The target is dynein regulation protein LC7 from Chloroflexota.

Target sequence: METVLQRLTDLDEIYNAILVGKDGLIVAGIQHSDDEEVVGAMAAAAFGSITSFTAQMNNDETRHVIVETKNGTVQMEEAGDLILVVVTRGTGNLGRVRLEMKKACRQLAQLVPSY

Starting antibody Fv, numbered sequentially along each chain: VH: QVQLVQSGAEVKKPGSSVKVSCKASGGSLSKALVGWVRQAPGQGLEWVGSVGVFFGKTNYARKFQGRVTITADKSSNIAYMELTSLRFEDTAVYYCARIIYERIYLGSRTRSIQEDVWGQGTTVTVSS VL: QSALTQPPSASGSPGQSVTISCTGTYNDVGLWNYISWYQQHAGKVPKLMIFEVSNRPSGVPDRFSGSKSGNTASLTVSGLQAEDEADYYCSSISFKNAKQVFGGGTKLTVL

Predicted starting complex, target first:
């Protein structure tokens, strides 16, 4: 798990990468700041709400979430039963980040036991 | 191996400005905190200001507020410090530092890594 | 004045242990979670010896250790060697706020 997250954060576009349970507990993570104590729990709650919304609206599953903020972007994707959360800068290379997250999620799903 | 190479020594008159550059090689500034620290002759280390390069967050020591601007150019991997309205007491060696901090979680365990690389220093002399 | 107070000097003989203190004058909890220590030999750039109170960067000997209690952080140099003679600065850093402070420095003399 750590090696996969490190490869993500080795990219200049990616600041933080964390792997969270749907309960909001951080399973693994790499962060470059002293202030990331509750971000995992909030990201898991947001992903859960979006998943419920898409299930209600069109009976479909959420594959990838992109949230653009003033100074950065938060992207989320399922990795097996877990959620990969990545923090990036601004409106930069969203497609590349999404591609790298897809690769990482496949690897992480193989490393995490299924329910 | 990461290195920081700063621009050369400068002699300036009071009231003028100086802009010191700090070029990183062998590693990116994009996730760094770039700090500028000065040391007057025979004195200790004094923080001037810093920039968190990834989001562009800056902060300056109170005594430099209004006279200092710190920037970073992610594409060129160069950080800058500009100090204006120079005074005789600004005579010092000015260092840039690339500080990379990582907090790593694995289950209930955490560990941290910090890597600091300092530039060679740039002597700024303010004289008439 | 520095926000972090260090003794101006410390000394010890080879093989002894020396402890350098760093005391804050205000109760900023964030300050004391990210205390670091820098070593500076004469004419050289500073080198990180301890970060986040007690962590050693790769390549720093384990005879350098850090701790804190209350509003005082400490650097301990055990098995003192001649090359440990240098100036030592405590520092605190906030990556979130892009902020740093330094202590006034301590000149360590090896007798």
């Amino acid at each position: 798990m750590e090696t996969v997250l490190q490869r993500l954060t080795d990219l200049d576009e990616i600041y933080n990468a964390i792997l969270v349970g749907k309960d909001g507990l951080i399973v693994a993570g790499i962060q470059h700041s002293d202030d990331e104590e509750v971000v995992g729990a909030m990201a898991a709650a947001a992903f859960g709400s979006i998943t419920s919304f898409t299930a209600q609206m069109n009976n479909d599953e959420t594959r990838h979430v992109i949230v653009e903020t003033k100074n950065g972007t938060v992207q989320m994707e399922e990795a097996g039963d877990l959620i990969l959360v990545v923090v990036t800068r601004g409106t930069g290379n969203l497609g590349r980040v999404r591609l790298e997250m897809k690769k990482a999620c496949r690897q992480l799903a193989q490393l995490v036991p299924s329910y | 191996q990461v290195q920081l190479v700063q621009s050369g020594a400068e002699v300036k008159k009071p009231g003028s400005s100086v802009k010191v550059s700090c070029k990183a090689s062998g590693g990116s500034l994009s996730k760094a905190l770039v700090g500028w620290v000065r040391q007057a002759p025979g004195q200790g280390l004094e923080w001037v200001g810093s920039v968190g390069v990834f989001f562009g967050k800056t902060n300056y020591a109170r005594k430099f507020q209004g006279r200092v601007t710190i920037t970073a150019d992610k594409s060129s991997n160069i950080a800058y410090m500009e100090l204006t309205s120079l005074r005789f007491e600004d005579t010092a060696v000015y260092y840039c530092a690339r500080i990379i901090y990582e907090r790593i979680y694995l289950g209930s365990r955490t560990r941290s890594i910090q890597e600091d690389v300092w530039g060679q220093g740039t002597t700024v002399t303010v004289s008439s | 004045q520095s926000a972090l107070t260090q003794p101006p000097s410390a000394s010890g003989s080879p093989g002894q242990s020396v402890t350098i203190s760093c005391t804050g004058t205000y109760n900023d909890v964030g300050l004391w979670n990210y205390i670091s220590w820098y070593q500076q030999h004469a004419g050289k750039v500073p080198k990180l010896m301890i970060f986040e109170v007690s962590n050693r960067p790769s390549g720093v000997p384990d005879r350098f250790s850090g701790s804190k209690s209350g509003n005082t952080a400490s650097l301990t140099v055990s098995g003192l060697q001649a090359e440990d003679e240098a100036d030592y600065y405590c520092s605190s850093i906030s990556f979130k706020n892009a902020k740093q402070v330094f202590g006034g420095g301590t000149k360590l003399t090896v007798l």

All structures and binding outcomes here are computed predictions, not measurements.

Q: Does the variant with VH S30E and R103Y bind more tightly than the parent, our best design so far?

A: No, far less tightly, the prediction says. In the parent, VH Ser30 hydrogen-bonds to target Asp12, and VH Arg103 pairs backbones with target Gln31. The variant cannot be placed reliably on the target. Repulsion between VH Glu30 and target Asp12 is plausible, but neither substitution is tested alone.

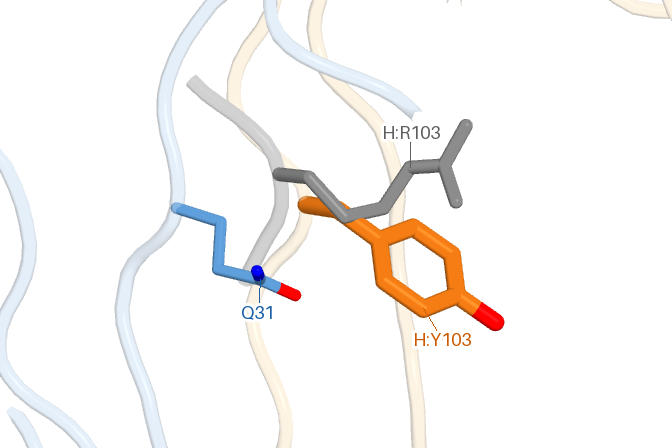
VH R103Y beside target Gln31, with the old side chain gray, the new one orange and target residues blue. The close-ups each come from a single predicted structure, whose polar contacts are dashed; only those that persist from model to model count as bonds in the text.

Q: What's the binding verdict on VH K31T?

A: Unfavorable: much weaker predicted binding. VH Lys31, in CDR-H1, hydrogen-bonds to the backbone of target Thr9, Leu11 and Ile14. Threonine still touches target Tyr15 and His32 but loses those bonds, probably because it is too short to reach the carbonyls that suit lysine's charged tip.

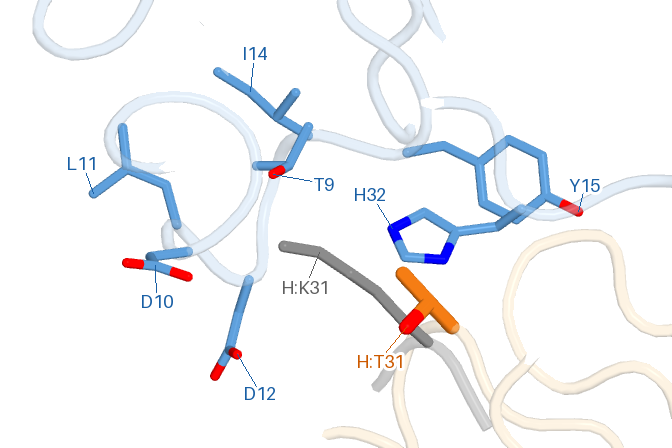
VH K31T with target Thr9, Leu11, Ile14, Tyr15 and His32.

Q: If built, would the VH L106I variant beat the parent at binding?

A: Probably not; they are predicted to be about even. This CDR-H3 leucine only grazes target Val27, while isoleucine rests against target Glu2. The hydrogen bond from VH Ser30 to target Asp12 disappears at no evident cost.

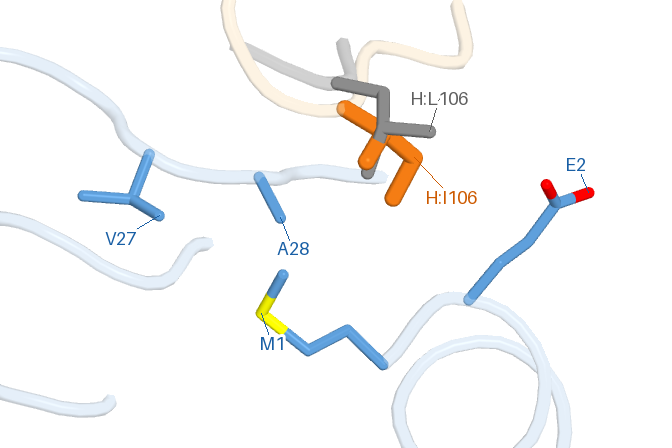
VH L106I near target Glu2, Val27 and Ala28.

Q: Does the VH E102I variant bind more tightly than the parent?

A: Yes, tighter binding is predicted, and it becomes the parent. The CDR-H3 glutamate hydrogen-bonds to target Gln6 and His32; isoleucine gives up those bonds but stays against the histidine. A nonpolar group may suit this spot because stripping water from a carboxylate can cost more than its hydrogen bonds repay.

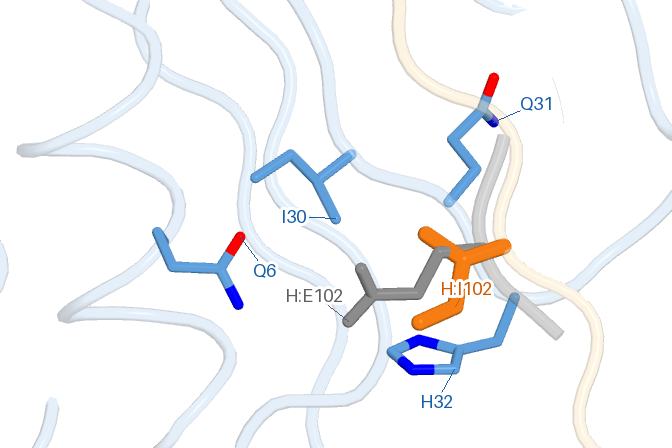
VH E102I with target Gln6, Ile30, Gln31 and His32.

Q: What's the verdict on VH Y101F with VL Y34R?

A: Indifferent: no real change in predicted binding. VH Phe101 keeps tyrosine's contact with target Ser33 and adds target Asp34. In CDR-L1, VL Arg34 forms a salt bridge with that aspartate, replacing tyrosine's packing and its hydrogen bond to the aspartate's backbone. Neither substitution is kept.

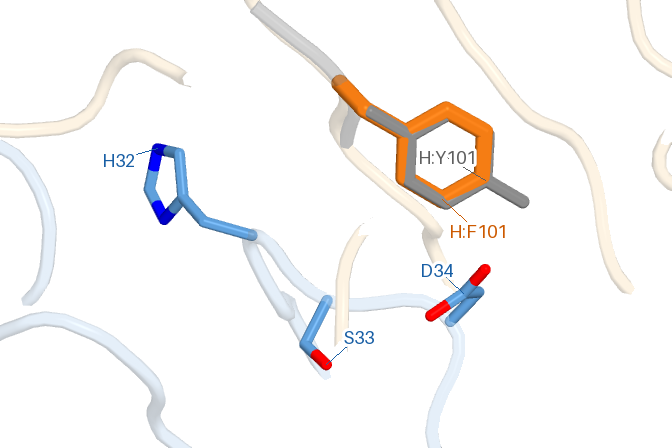
VH Y101F beside target His32, Ser33 and Asp34.

Q: Would a VH Y105D variant outdo the parent?

A: Probably not; it is predicted to fall far short. VH Tyr105, in CDR-H3, lies across target Ile26, Ala28, Gly29 and Gln31. Aspartate keeps only the backbone pairing with target Gly29, and CDR-L3 loses its hydrogen bonds to target Asp34. A small, charged side chain seems a poor cover for this largely nonpolar patch.

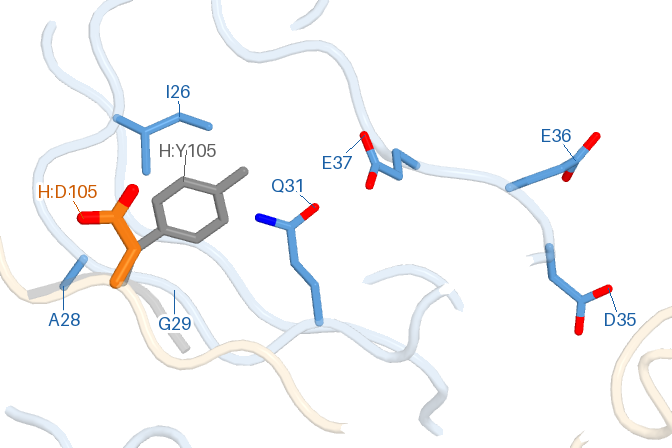
VH Y105D with target Ile26, Ala28, Gly29 and Gln31.

Q: Does VL Y34R alone tighten binding?

A: No, predicted binding is about as tight as before, and the parent stays. Arginine again trades tyrosine's packing and hydrogen bond for a salt bridge with target Asp34. The two ways of holding that residue appear to be worth about the same.

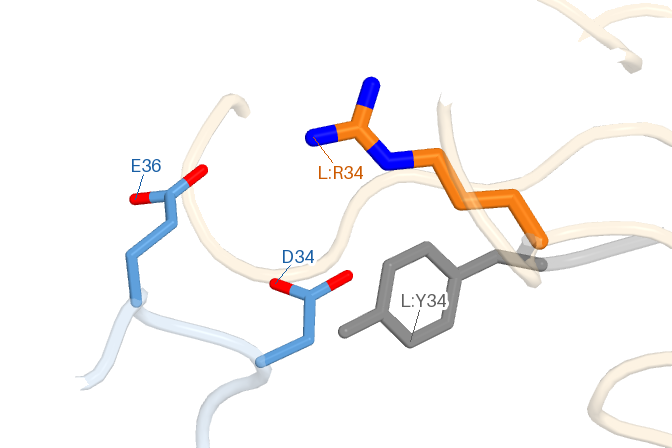
VL Y34R near target Asp34 and Glu36.

Q: What's the binding verdict on VH Y101K with VH L106G?

A: Unfavorable: weaker predicted binding. VH Lys101 replaces ring contact with a backbone hydrogen bond to target Ser33, while VH Gly106, like leucine, only brushes the target. VL Tyr34, Phe95 and Lys96 all lose interactions with target Asp34. That loss, or a more flexible loop, may explain the decline, and either substitution could be responsible.

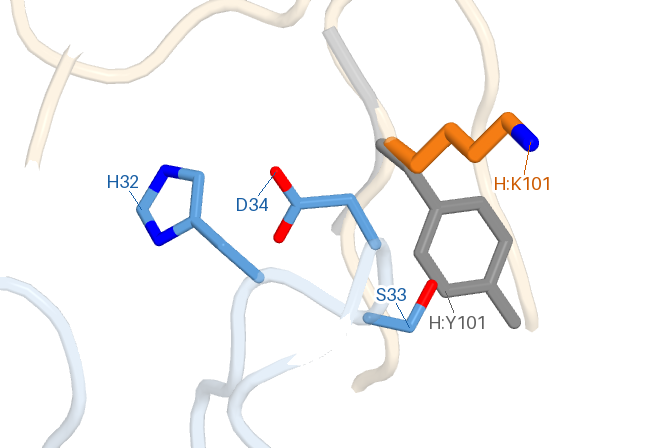
VH Y101K beside target His32, Ser33 and Asp34.

Q: If built with VH Y101F alone, would the variant beat the parent?

A: Probably not; the prediction puts them level, so tyrosine stays. Both rings lean on target Ser33, suggesting that the hydroxyl contributes little.

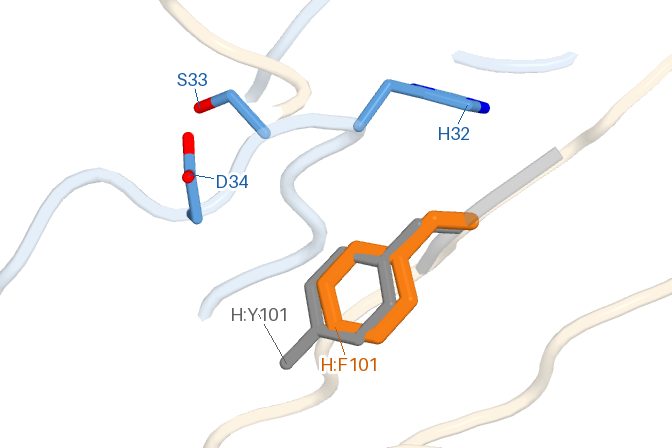
VH Y101F with target His32, Ser33 and Asp34.

Q: Does the variant with VH K31E and VL S94Y bind more tightly than the parent?

A: No, it is predicted to bind far less tightly. VH Glu31 loses lysine's bonds to the target backbone and brings negative charge near target Asp12. VL Ser94 only skims target Asp34, and tyrosine there finds no lasting contact. The earlier K31T trial makes the missing lysine the likelier cause, though this pair cannot prove it.

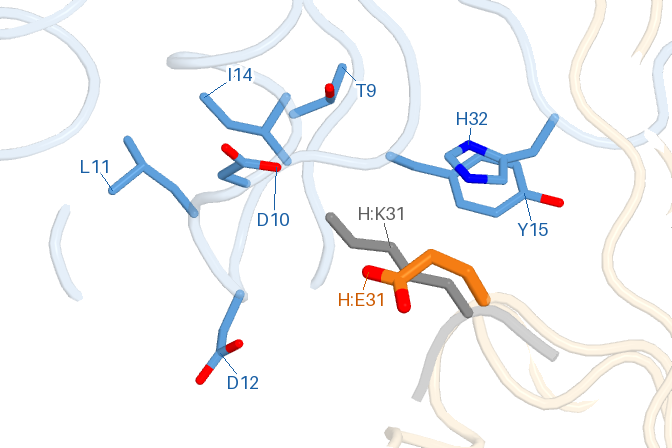
VH K31E with target Thr9, Leu11, Asp12, Ile14 and Tyr15.

Q: What's the verdict on VH F54W with VH G107N?

A: Indifferent: predicted binding hardly changes, and neither is kept. In CDR-H2, tryptophan covers the same target residues as phenylalanine: Glu13, Ile14, Tyr15, Thr88 and Arg89. VH Asn107 preserves glycine's backbone pairing with target Val27. Both sites seem to have room for these larger residues.

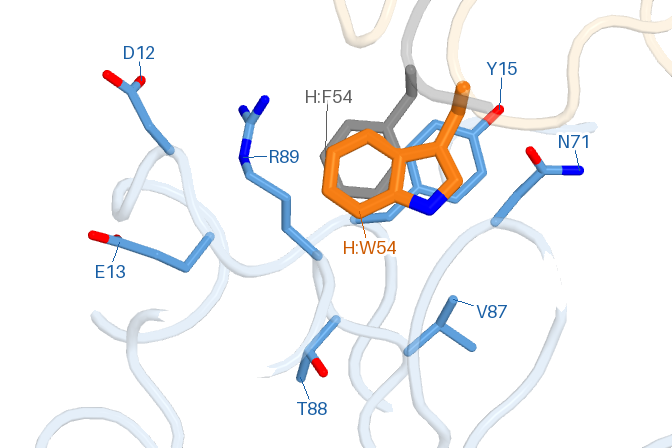
VH F54W among target Glu13, Tyr15, Thr88 and Arg89.

Q: Would a variant carrying VH F54Y and I102N beat the parent?

A: Probably not; it is expected to fall far short. VH Tyr54 gains hydrogen bonds to the backbone of target Asp12, Glu13 and Arg89 but loses packing against target Glu13 and Ile14. VH Asn102 swaps nonpolar contact with target His32 for a hydrogen bond. The added polar bonds apparently fail to repay the lost packing, though each substitution's share is unknown.

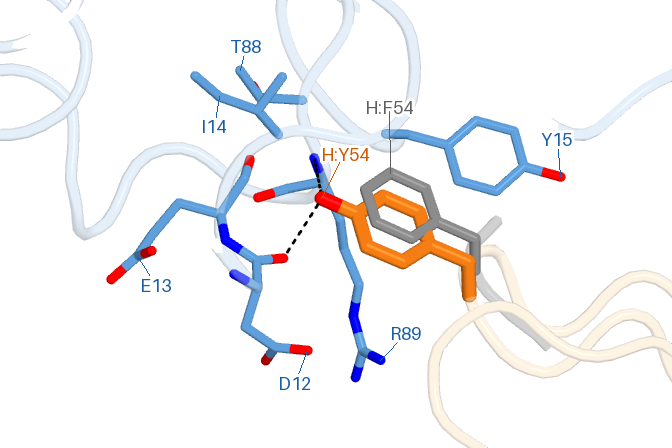
VH F54Y among target Asp12, Glu13, Ile14, Tyr15 and Arg89.

Q: Does the VH Y101G variant bind more tightly than the parent?

A: Yes, more tightly by prediction, and it becomes the parent. Ring contact with target Ser33 gives way to hydrogen bonds from glycine's backbone to that serine, including one between backbones. Lysine also pairs backbones here, in a variant that fares worse, so that bond alone is no guarantee. Glycine's small size and flexibility may allow a better fit.

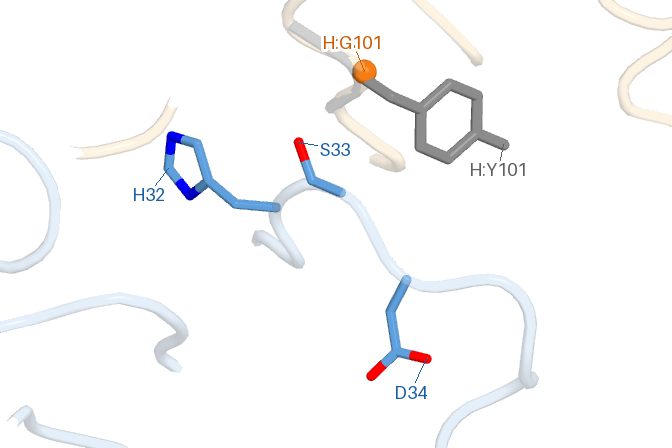
VH Y101G beside target His32, Ser33 and Asp34.

Q: What's the binding verdict on VL F95I with VL K96S?

A: Unfavorable: much weaker predicted binding. In the parent's CDR-L3, VL Phe95 rests against target Ser33 and Asp34, VL Lys96 forms a salt bridge with target Glu36, and both backbones hydrogen-bond to target Asp35. Neither replacement holds a steady contact, and the binder shifts. The original pair probably helps seat the antibody on this acidic loop.

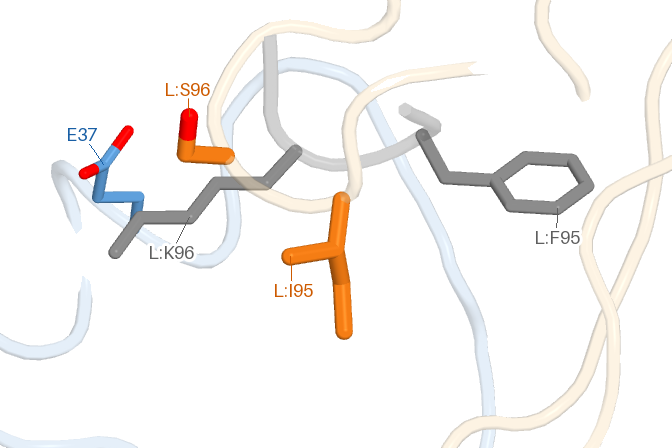
VL F95I and K96S near target Glu37, with the old binder overlaid on the new pose.

Q: If built, would the VH F54N variant beat the parent?

A: Probably not; its predicted binding is far weaker. Phenylalanine nestles between target residues 13–15 and 88–89, whereas asparagine yields no trustworthy complex to inspect. Since tryptophan is tolerated, the site likely needs a large, mostly nonpolar ring.

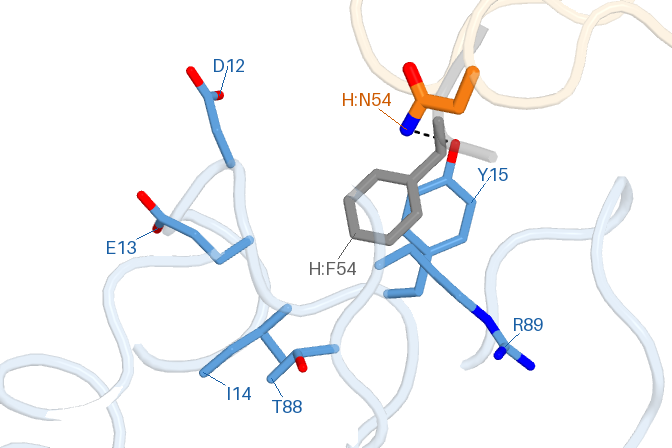
VH F54N with target Glu13, Ile14, Tyr15, Thr88 and Arg89.

Q: Does the variant with VH S30I and R111K bind more tightly than the parent?

A: Yes, tighter binding is predicted, and both substitutions are kept. VH Ile30 settles against target Asp12, which serine now only grazes. VH Lys111 loses arginine's salt bridge with target Glu2, while VH Tyr105 gains contact with target Glu37. The new packing may outweigh the lost bridge, but neither substitution can be credited separately.

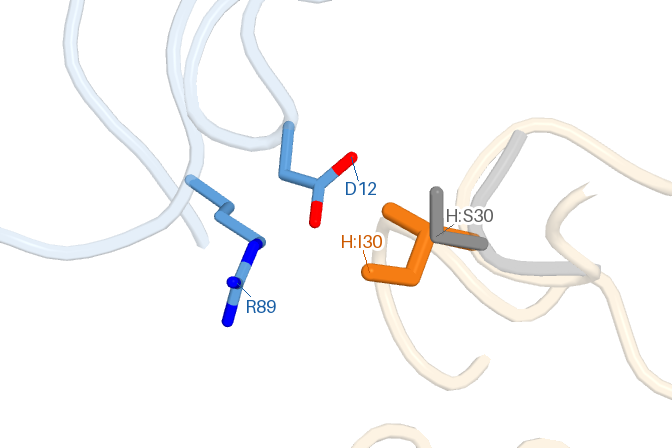
VH S30I near target Asp12 and Arg89.

The best design carries VH S30I, Y101G, E102I and R111K and is predicted to bind far better than the starting antibody: VH: QVQLVQSGAEVKKPGSSVKVSCKASGGSLIKALVGWVRQAPGQGLEWVGSVGVFFGKTNYARKFQGRVTITADKSSNIAYMELTSLRFEDTAVYYCARIIGIRIYLGSRTKSIQEDVWGQGTTVTVSS VL: QSALTQPPSASGSPGQSVTISCTGTYNDVGLWNYISWYQQHAGKVPKLMIFEVSNRPSGVPDRFSGSKSGNTASLTVSGLQAEDEADYYCSSISFKNAKQVFGGGTKLTVL

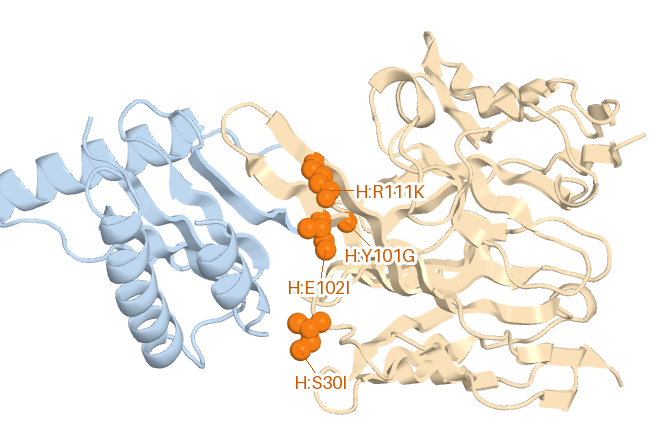
The final complex, with the target pale blue, the binder pale orange and side chains that differ from the start as orange spheres.

Against this target, the predictions favor keeping three anchors. VH Lys31 offers a long, positive side chain to the backbone of target Thr9, Leu11 and Ile14. VH position 54 needs a large hydrophobic ring beside target Tyr15 and Arg89, with phenylalanine or tryptophan serving. VH Tyr105 spreads its ring over the target surface around Ala28 and Gly29.

Around these anchors, the backbone of VH residues 101, 103, 105 and 107 pairs with target Ser33, Gln31, Gly29 and Val27, respectively. The predictions favor glycine at VH 101 and nonpolar isoleucine at VH 102 against target His32. They also favor VH Ile30 with Lys111, tested only together, and retaining VL Phe95 and Lys96 at the target's acidic loop.

They argue against shortening the anchors, making them acidic, or exchanging packing for polar contacts at VH 54 and 102 together. An extra hydrogen bond or salt bridge does not by itself improve predicted binding; what it replaces matters too.